# Designing a minibinder against a CMD domain protein

Target, a CMD domain protein from Alphaproteobacteria: MKNLFETTVLYLSGLNTSSETRKAIQNRSNIFIMSDAAEDAVLRPKEFGAFDHGMRAALAARIAFQNQEDGLAHKYLEGAGNFKKVANPSYKGETKDLKSILSFMDKVAKDTRNVVAEDITALKSAHVNDADIVRLAELNSFMAYQIRLITGLRLMKGAEDERDIA

Starting binder: MTEEEAKKEVDKILKKALKAFIEMMKAIFELFKDFYKNNKKFWDWLDNYEEEDNENVKEIKAIARIIKGEDDDDIDFDDFDLDDFEKLLN

The predicted pose of the binder on its target:
Amino acid sequence: MKNLFETTVLYLSGLNTSSETRKAIQNRSNIFIMSDAAEDAVLRPKEFGAFDHGMRAALAARIAFQNQEDGLAHKYLEGAGNFKKVANPSYKGETKDLKSILSFMDKVAKDTRNVVAEDITALKSAHVNDADIVRLAELNSFMAYQIRLITGLRLMKGAEDERDIA
Amino acid sequence: MTEEEAKKEVDKILKKALKAFIEMMKAIFELFKDFYKNNKKFWDWLDNYEEEDNENVKEIKAIARIIKGEDDDDIDFDDFDLDDFEKLLN
Repeated sequence: MKNLFETTVLYLSGLNTSSETRKAIQNRSNIFIMSDAAEDAVLRPKEFGAFDHGMRAALAARIAFQNQEDGLAHKYLEGAGNFKKVANPSYKGETKDLKSILSFMDKVAKDTRNVVAEDITALKSAHVNDADIVRLAELNSFMAYQIRLITGLRLMKGAEDERDIA
Repeated sequence: MTEEEAKKEVDKILKKALKAFIEMMKAIFELFKDFYKNNKKFWDWLDNYEEEDNENVKEIKAIARIIKGEDDDDIDFDDFDLDDFEKLLN
């Protein structure tokens, strides 16, 4: 059975097993177990459509870098295979289709409320079908969730560290 | 793709983002509530902590202020949207 503190978000938060926050974390174990289940479903589905596991890992790493979660980004980069360039937020794509995909992913990650119909039309022109548009949106939404949970846990660790220094 | 079809796809994307966002808020709300009952110094540290150019930190601090200022029975996440969340952050 996977140790609760080996789940992705708790491992990357830096919280240790002896902290006074341990009981609060254990009382909410479903949050962390379900986050790992969602990670598998989003990044490593059996039915991956146009975006295989390597591309999904690279896109996840890209979003994590954009959000200053370098540990998470490096974790996902390990699974990127041939798509490692995609993980670099400065890489904009070498083909028209990839440029459109990366532009969409960046906009959803940074500017979700301003996504408009023209963004979808551009993806369709890049040969991304409706199901795969949804898959890109699901990946983006999961990363937004995961990153913020890690940020919250990292702040909890910061509070513990300040107490321990004193 | 027609304009109407594209608008429907945008609506699907926004609804998925909203659902994920609400589930994130619930998770953080529950975790901070349990943590705060056991560590009052956390409030003081968090209020004074700044991380420049990190909007996620600002967002998490705002959630913590909501938890500090409200009874948890008063928050209903079932009808929540992004505009409601932005109001809570202010």

All structures and binding outcomes here are computed predictions, not measurements.

## Trial 1

Problem: What happens on mutating binder leucine 46 to glutamate and aspartate 83 to proline?

Solution: Computed binding goes down sharply, so the starting design stays. Leu46 lay against target Leu155, and Asp83 formed a salt bridge with target Arg113. Charge at a hydrophobic contact or proline in a helix could be responsible, but the variant cannot be placed reliably.

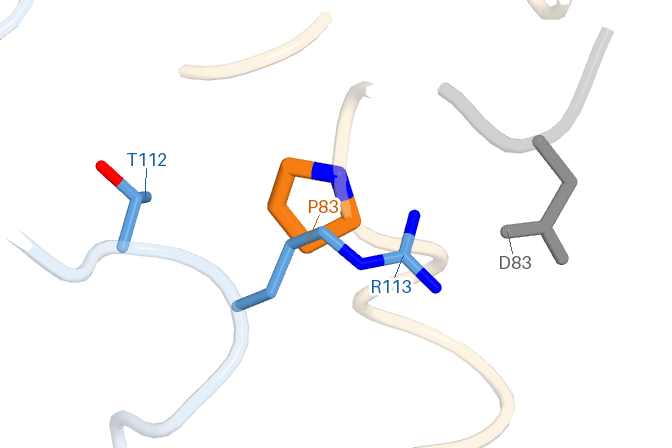
Aspartate 83 to proline, overlaid on the earlier pose near target Thr112 and Arg113 (old side chain gray, new orange, target blue). In every panel, a dashed line is a polar contact in that particular model; only those that persist from model to model count as bonds in the text.

## Trial 2

Problem: How does the binder fare with leucine 31 to aspartate, valine 57 to aspartate and glutamate 59 to glutamine?

Solution: It scores below the start and is dropped. Leu31 touched target Phe32 and Met156, Val57 grazed target Leu155, and Glu59 paired with target Arg148. The new pose is uncertain, though aspartate probably suits those hydrophobic neighbors poorly.

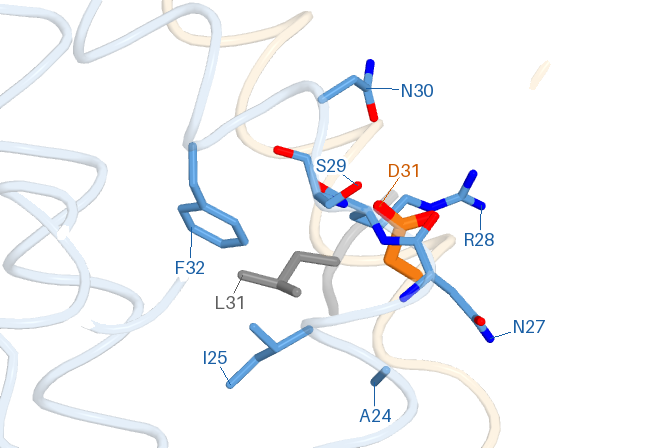
Leucine 31 to aspartate, overlaid near target Arg28 and Phe32.

## Trial 3

Problem: What about binder alanine 6 to phenylalanine, glutamate 9 to arginine and leucine 82 to alanine?

Solution: The set is predicted to be neutral and is not kept. Phe6 reaches target Ile120, Asp130 and Ile133, while Arg9 ends a like-charge encounter with that aspartate. Position 82 has no lasting contact. These apparent gains leave the tie unexplained.

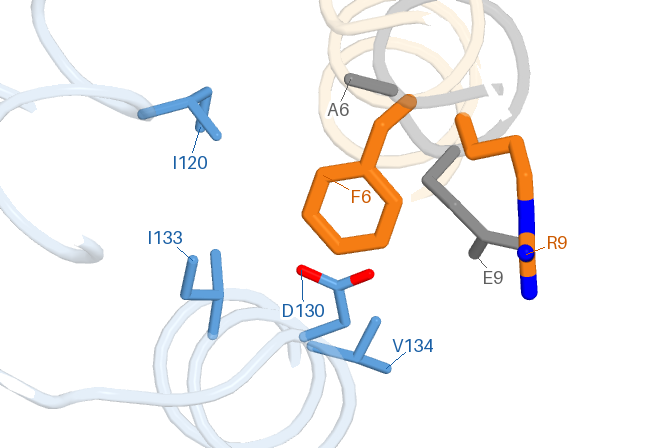
Alanine 6 to phenylalanine and glutamate 9 to arginine, near target Ile120 and Asp130.

## Trial 4

Problem: What follows from binder alanine 6 to glycine, isoleucine 13 to methionine and glutamate 30 to lysine?

Solution: Predicted affinity decreases, and the start stands. Ile13 met target Ala137, and Glu30 met target Arg28. Glycine may loosen the helix, or lysine may repel that arginine, but there is no dependable pose to check.

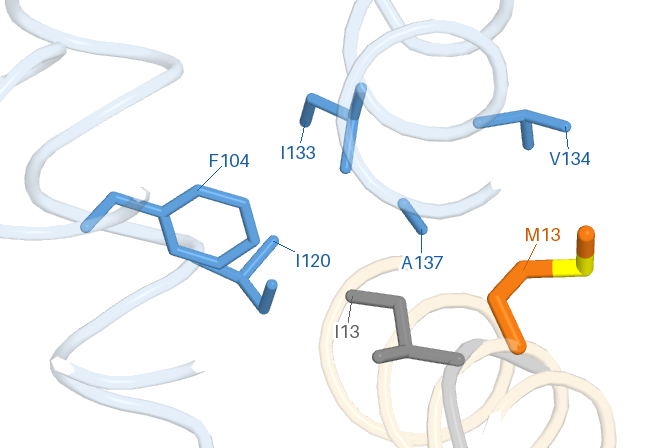
Isoleucine 13 to methionine, overlaid near target Phe104 and Ala137.

## Trial 5

Problem: Do binder alanine 17 to glutamine and asparagine 38 to aspartate change anything?

Solution: Computed binding goes up, and both are kept. Ala17 hardly reached target Ser141. The longer Gln17 hydrogen-bonds to that serine's side chain and backbone and touches target Val108 and Thr112. Position 38 has no steady partner, so glutamine is the likelier contributor, though untested alone.

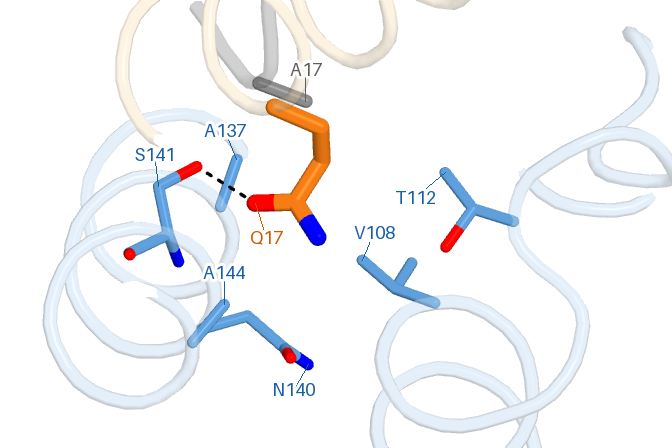
Alanine 17 to glutamine, near target Val108, Thr112 and Ser141.

## Trial 6

Problem: What does binder asparagine 39 to aspartate do?

Solution: The calculation favors it, and it carries forward. Asn39, in a loop, only brushed target Arg163, whereas Asp39 forms a salt bridge with it. The side chains are similar in size, which points to charge as the cause. Binder Tyr36 also gains a hydrogen bond to target Glu160.

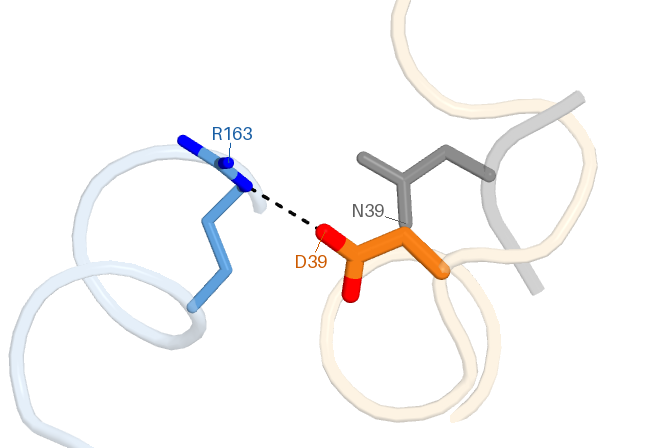
Asparagine 39 to aspartate, beside target Arg163.

## Trial 7

Problem: How do binder methionine 24 to glutamate and tyrosine 36 to aspartate fare?

Solution: They score level with the best design so far and are set aside. Position 24 keeps target Tyr145 but trades Ile31 and Leu149 for Arg148. Position 36 loses target Glu160 and Arg163. Attraction between Glu24 and target Arg148 may offset the losses.

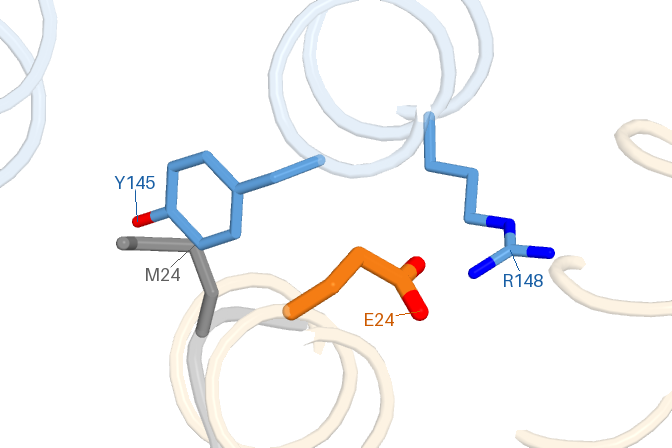
Methionine 24 to glutamate, near target Tyr145 and Arg148.

## Trial 8

Problem: What comes of binder glutamate 3 to leucine, lysine 41 to glycine and asparagine 56 to histidine?

Solution: The trio is strongly disfavored by the calculation and discarded. Position 3 loses target Ile120, Thr121 and Lys124, and position 41 loses target Arg163 and Ala166. His56 retains the hydrogen bond to target Asn67, so the cost may lie in the other two, including glycine's tendency to weaken helices.

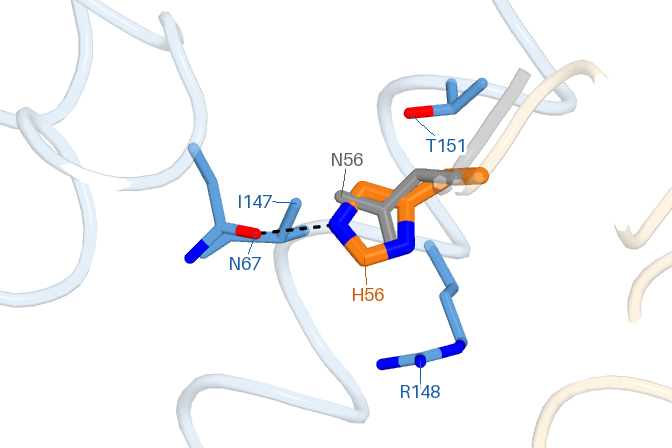
Asparagine 56 to histidine, near target Asn67, Arg148 and Thr151.

## Trial 9

Problem: Where do binder lysine 7 to arginine and tyrosine 49 to asparagine lead?

Solution: Predicted affinity decreases greatly, so neither stays. Arg7 preserves the charge but loses target Val116 and a hydrogen bond to the backbone of target Val115. The small, polar Asn49 no longer covers target Leu155. Either loss could matter.

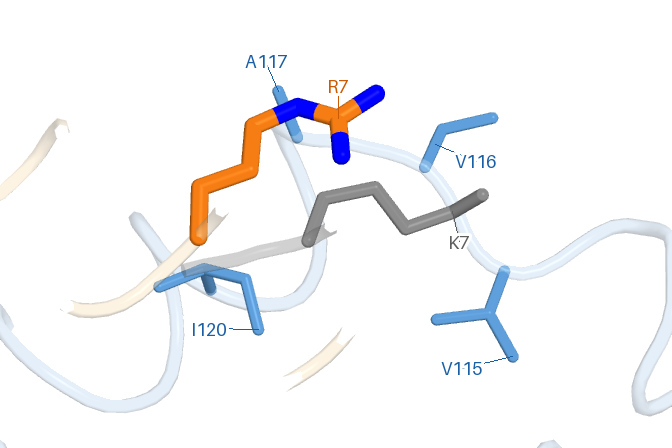
Lysine 7 to arginine, near target Val115, Val116 and Ala117.

## Trial 10

Problem: What is the effect of binder valine 10 to isoleucine and tryptophan 45 to leucine?

Solution: The pair is predicted to be highly deleterious and is dropped. Ile10 adds target Phe104 and Ile120, but Leu45 loses target Leu155 and Gly158. Binder Glu51 also loses its salt bridge to target Arg154. Leucine probably cannot span the surface that tryptophan's broad ring covers.

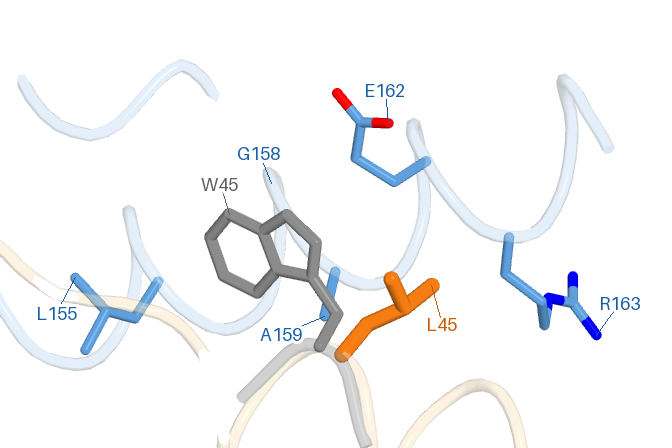
Tryptophan 45 to leucine, near target Leu155, Gly158 and Ala159.

## Trial 11

Problem: What if the binder takes leucine 31 to phenylalanine and glutamate 86 to phenylalanine?

Solution: Computed binding holds steady, and neither is adopted. Phe31 keeps target Ala24 and adds Lys23. Phe86 rests on target Thr112 and Arg113 but forfeits the salt bridge to the latter. Added packing may merely balance the lost charge pair.

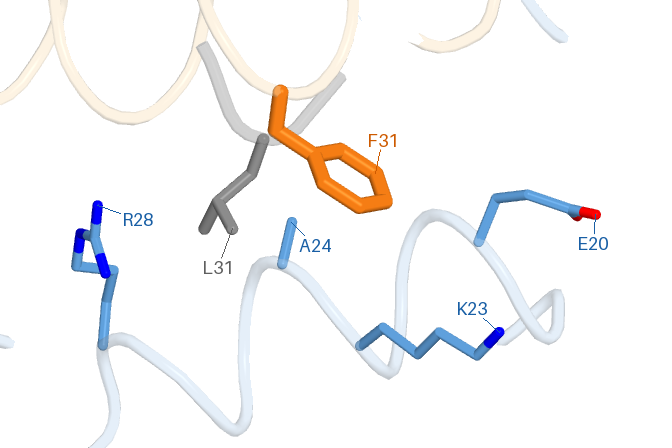
Leucine 31 to phenylalanine, near target Lys23 and Ala24.

## Trial 12

Problem: How does the binder respond to glutamate 9 to methionine and alanine 27 to aspartate?

Solution: Predicted affinity increases, and both carry forward. Glu9 had no stable partner in the best design so far, while Met9 settles onto a largely hydrophobic target patch of Ile120, Asp130, Ile133 and Val134. Ala27 only skimmed target Arg28, whereas Asp27 touches target Ile31 and hydrogen-bonds to Tyr145. Either mutation may contribute.

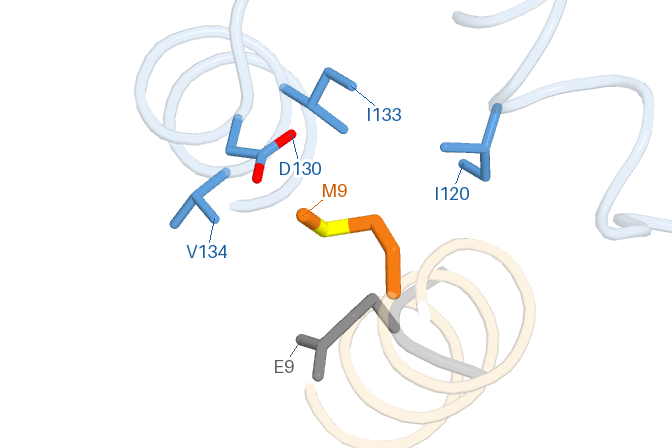
Glutamate 9 to methionine, near target Ile120, Ile133 and Val134.

## Trial 13

Problem: Does binder aspartate 34 to glutamate matter?

Solution: It is predicted to be neutral, so Asp34 stays. The longer side chain exchanges a salt bridge with target Arg28 for contact with target Ala24 and a hydrogen bond to Asn27. Binder Glu30 also loses its bridge to that arginine, yet the trade appears even.

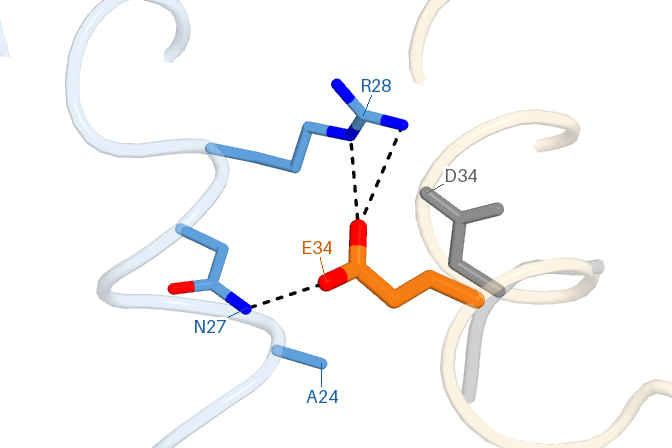
Aspartate 34 to glutamate, near target Ala24, Asn27 and Arg28.

## Trial 14

Problem: What results from binder phenylalanine 42 to leucine and leucine 46 to phenylalanine?

Solution: The swap scores below the best design so far and is rejected. Position 42 still meets target Ala159, and position 46 target Leu155. The cost may be indirect: binder Phe32 loses target Gly152, and binder Tyr36 loses its hydrogen bond to target Glu160.

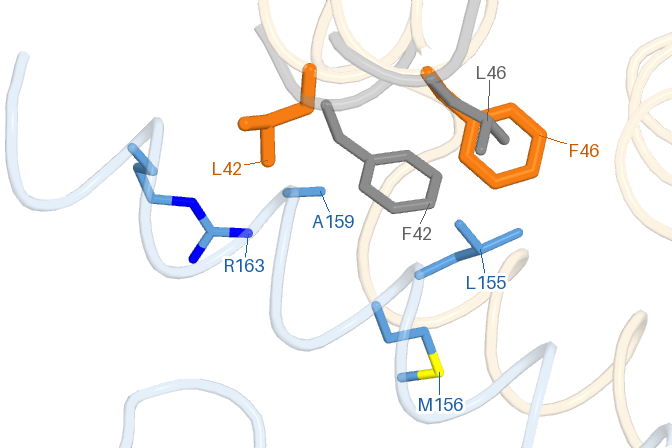
Phenylalanine 42 to leucine and leucine 46 to phenylalanine, near target Leu155 and Ala159.

## Trial 15

Problem: What about binder aspartate 27 to alanine with glutamate 59 to phenylalanine?

Solution: Computed binding is essentially unchanged, and the pair is not kept. Ala27 retains target Ile31 but loses the hydrogen bond to Tyr145. Phe59 replaces a salt bridge to target Arg148 with packing. Neither polar contact seems indispensable, although opposing effects could cancel.

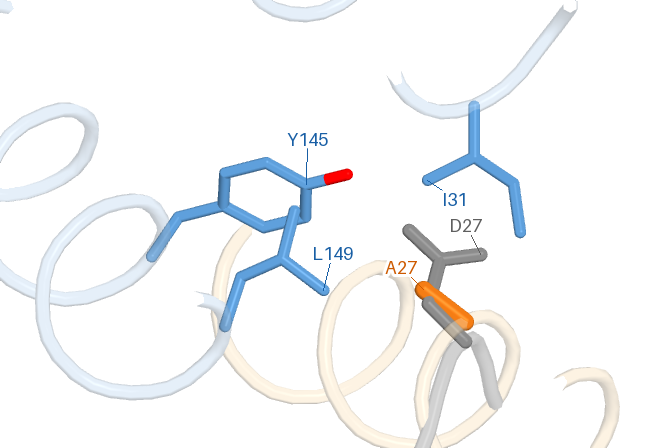
Aspartate 27 to alanine, near target Ile31 and Tyr145.

## Trial 16

Problem: How do binder methionine 24 to alanine, glutamate 30 to leucine and aspartate 78 to glutamate fare?

Solution: Together they are predicted to be beneficial, and all are kept. Ala24 still touches target Tyr145 and Arg148, and binder Met25 and Ile28 now reach that arginine, perhaps because alanine leaves room. Leu30 lies against target Arg28 without the former salt bridge, and Glu78, unlike Asp78, just reaches the same residue. No mutation's share is isolated.

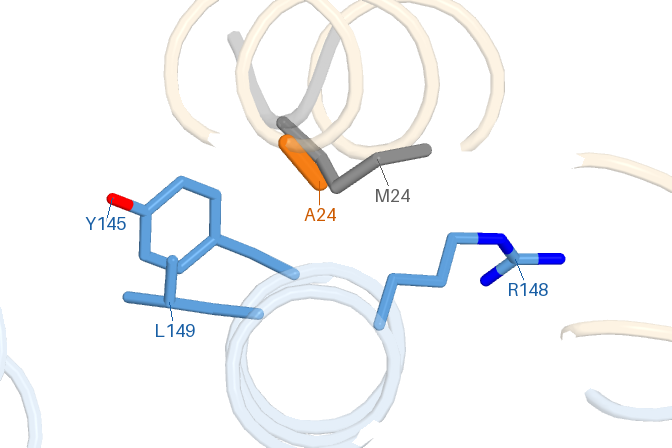
Methionine 24 to alanine, near target Tyr145, Arg148 and Leu149.

## What the target wants

The best design overall comes from trial 16 and scores far above the start, with a confidently predicted interface. Its new residues are Met9, Gln17, Ala24, Asp27, Leu30, Asp38, Asp39 and Glu78.

Final binder: MTEEEAKKMVDKILKKQLKAFIEAMKDIFLLFKDFYKDDKKFWDWLDNYEEEDNENVKEIKAIARIIKGEDDDDIDFEDFDLDDFEKLLN

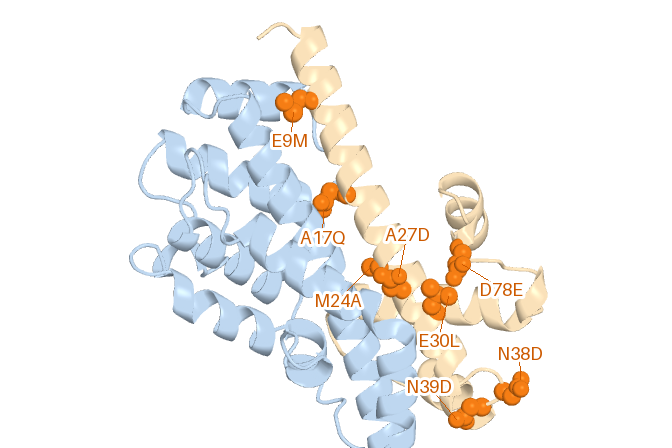
The final complex, with the target pale blue, the binder pale orange and mutated side chains as orange spheres.

The predictions favor a mostly hydrophobic face on the binder's first helix. Met9 and Val10 cover target Ile120, Ile28 meets target Leu149, and Leu31, Phe32 and Phe35 gather around target Met156. A small residue suffices at position 24. Further along the binder, Trp45, Leu46, Tyr49, Val57 and Ile60 surround target Leu155, where both nonpolar character and shape appear to matter.

Polar side chains are favored where they reach a partner: Gln17 at target Ser141, and Asp39 at target Arg163. Only the latter's predicted benefit is shown on its own.

The calculations disfavor variants that put acids at binder positions 31, 46 or 57, shrink the aromatics at 42, 45 or 49, or place glycine or proline in helices. Each of these came with other mutations, so they are best treated as likely hazards.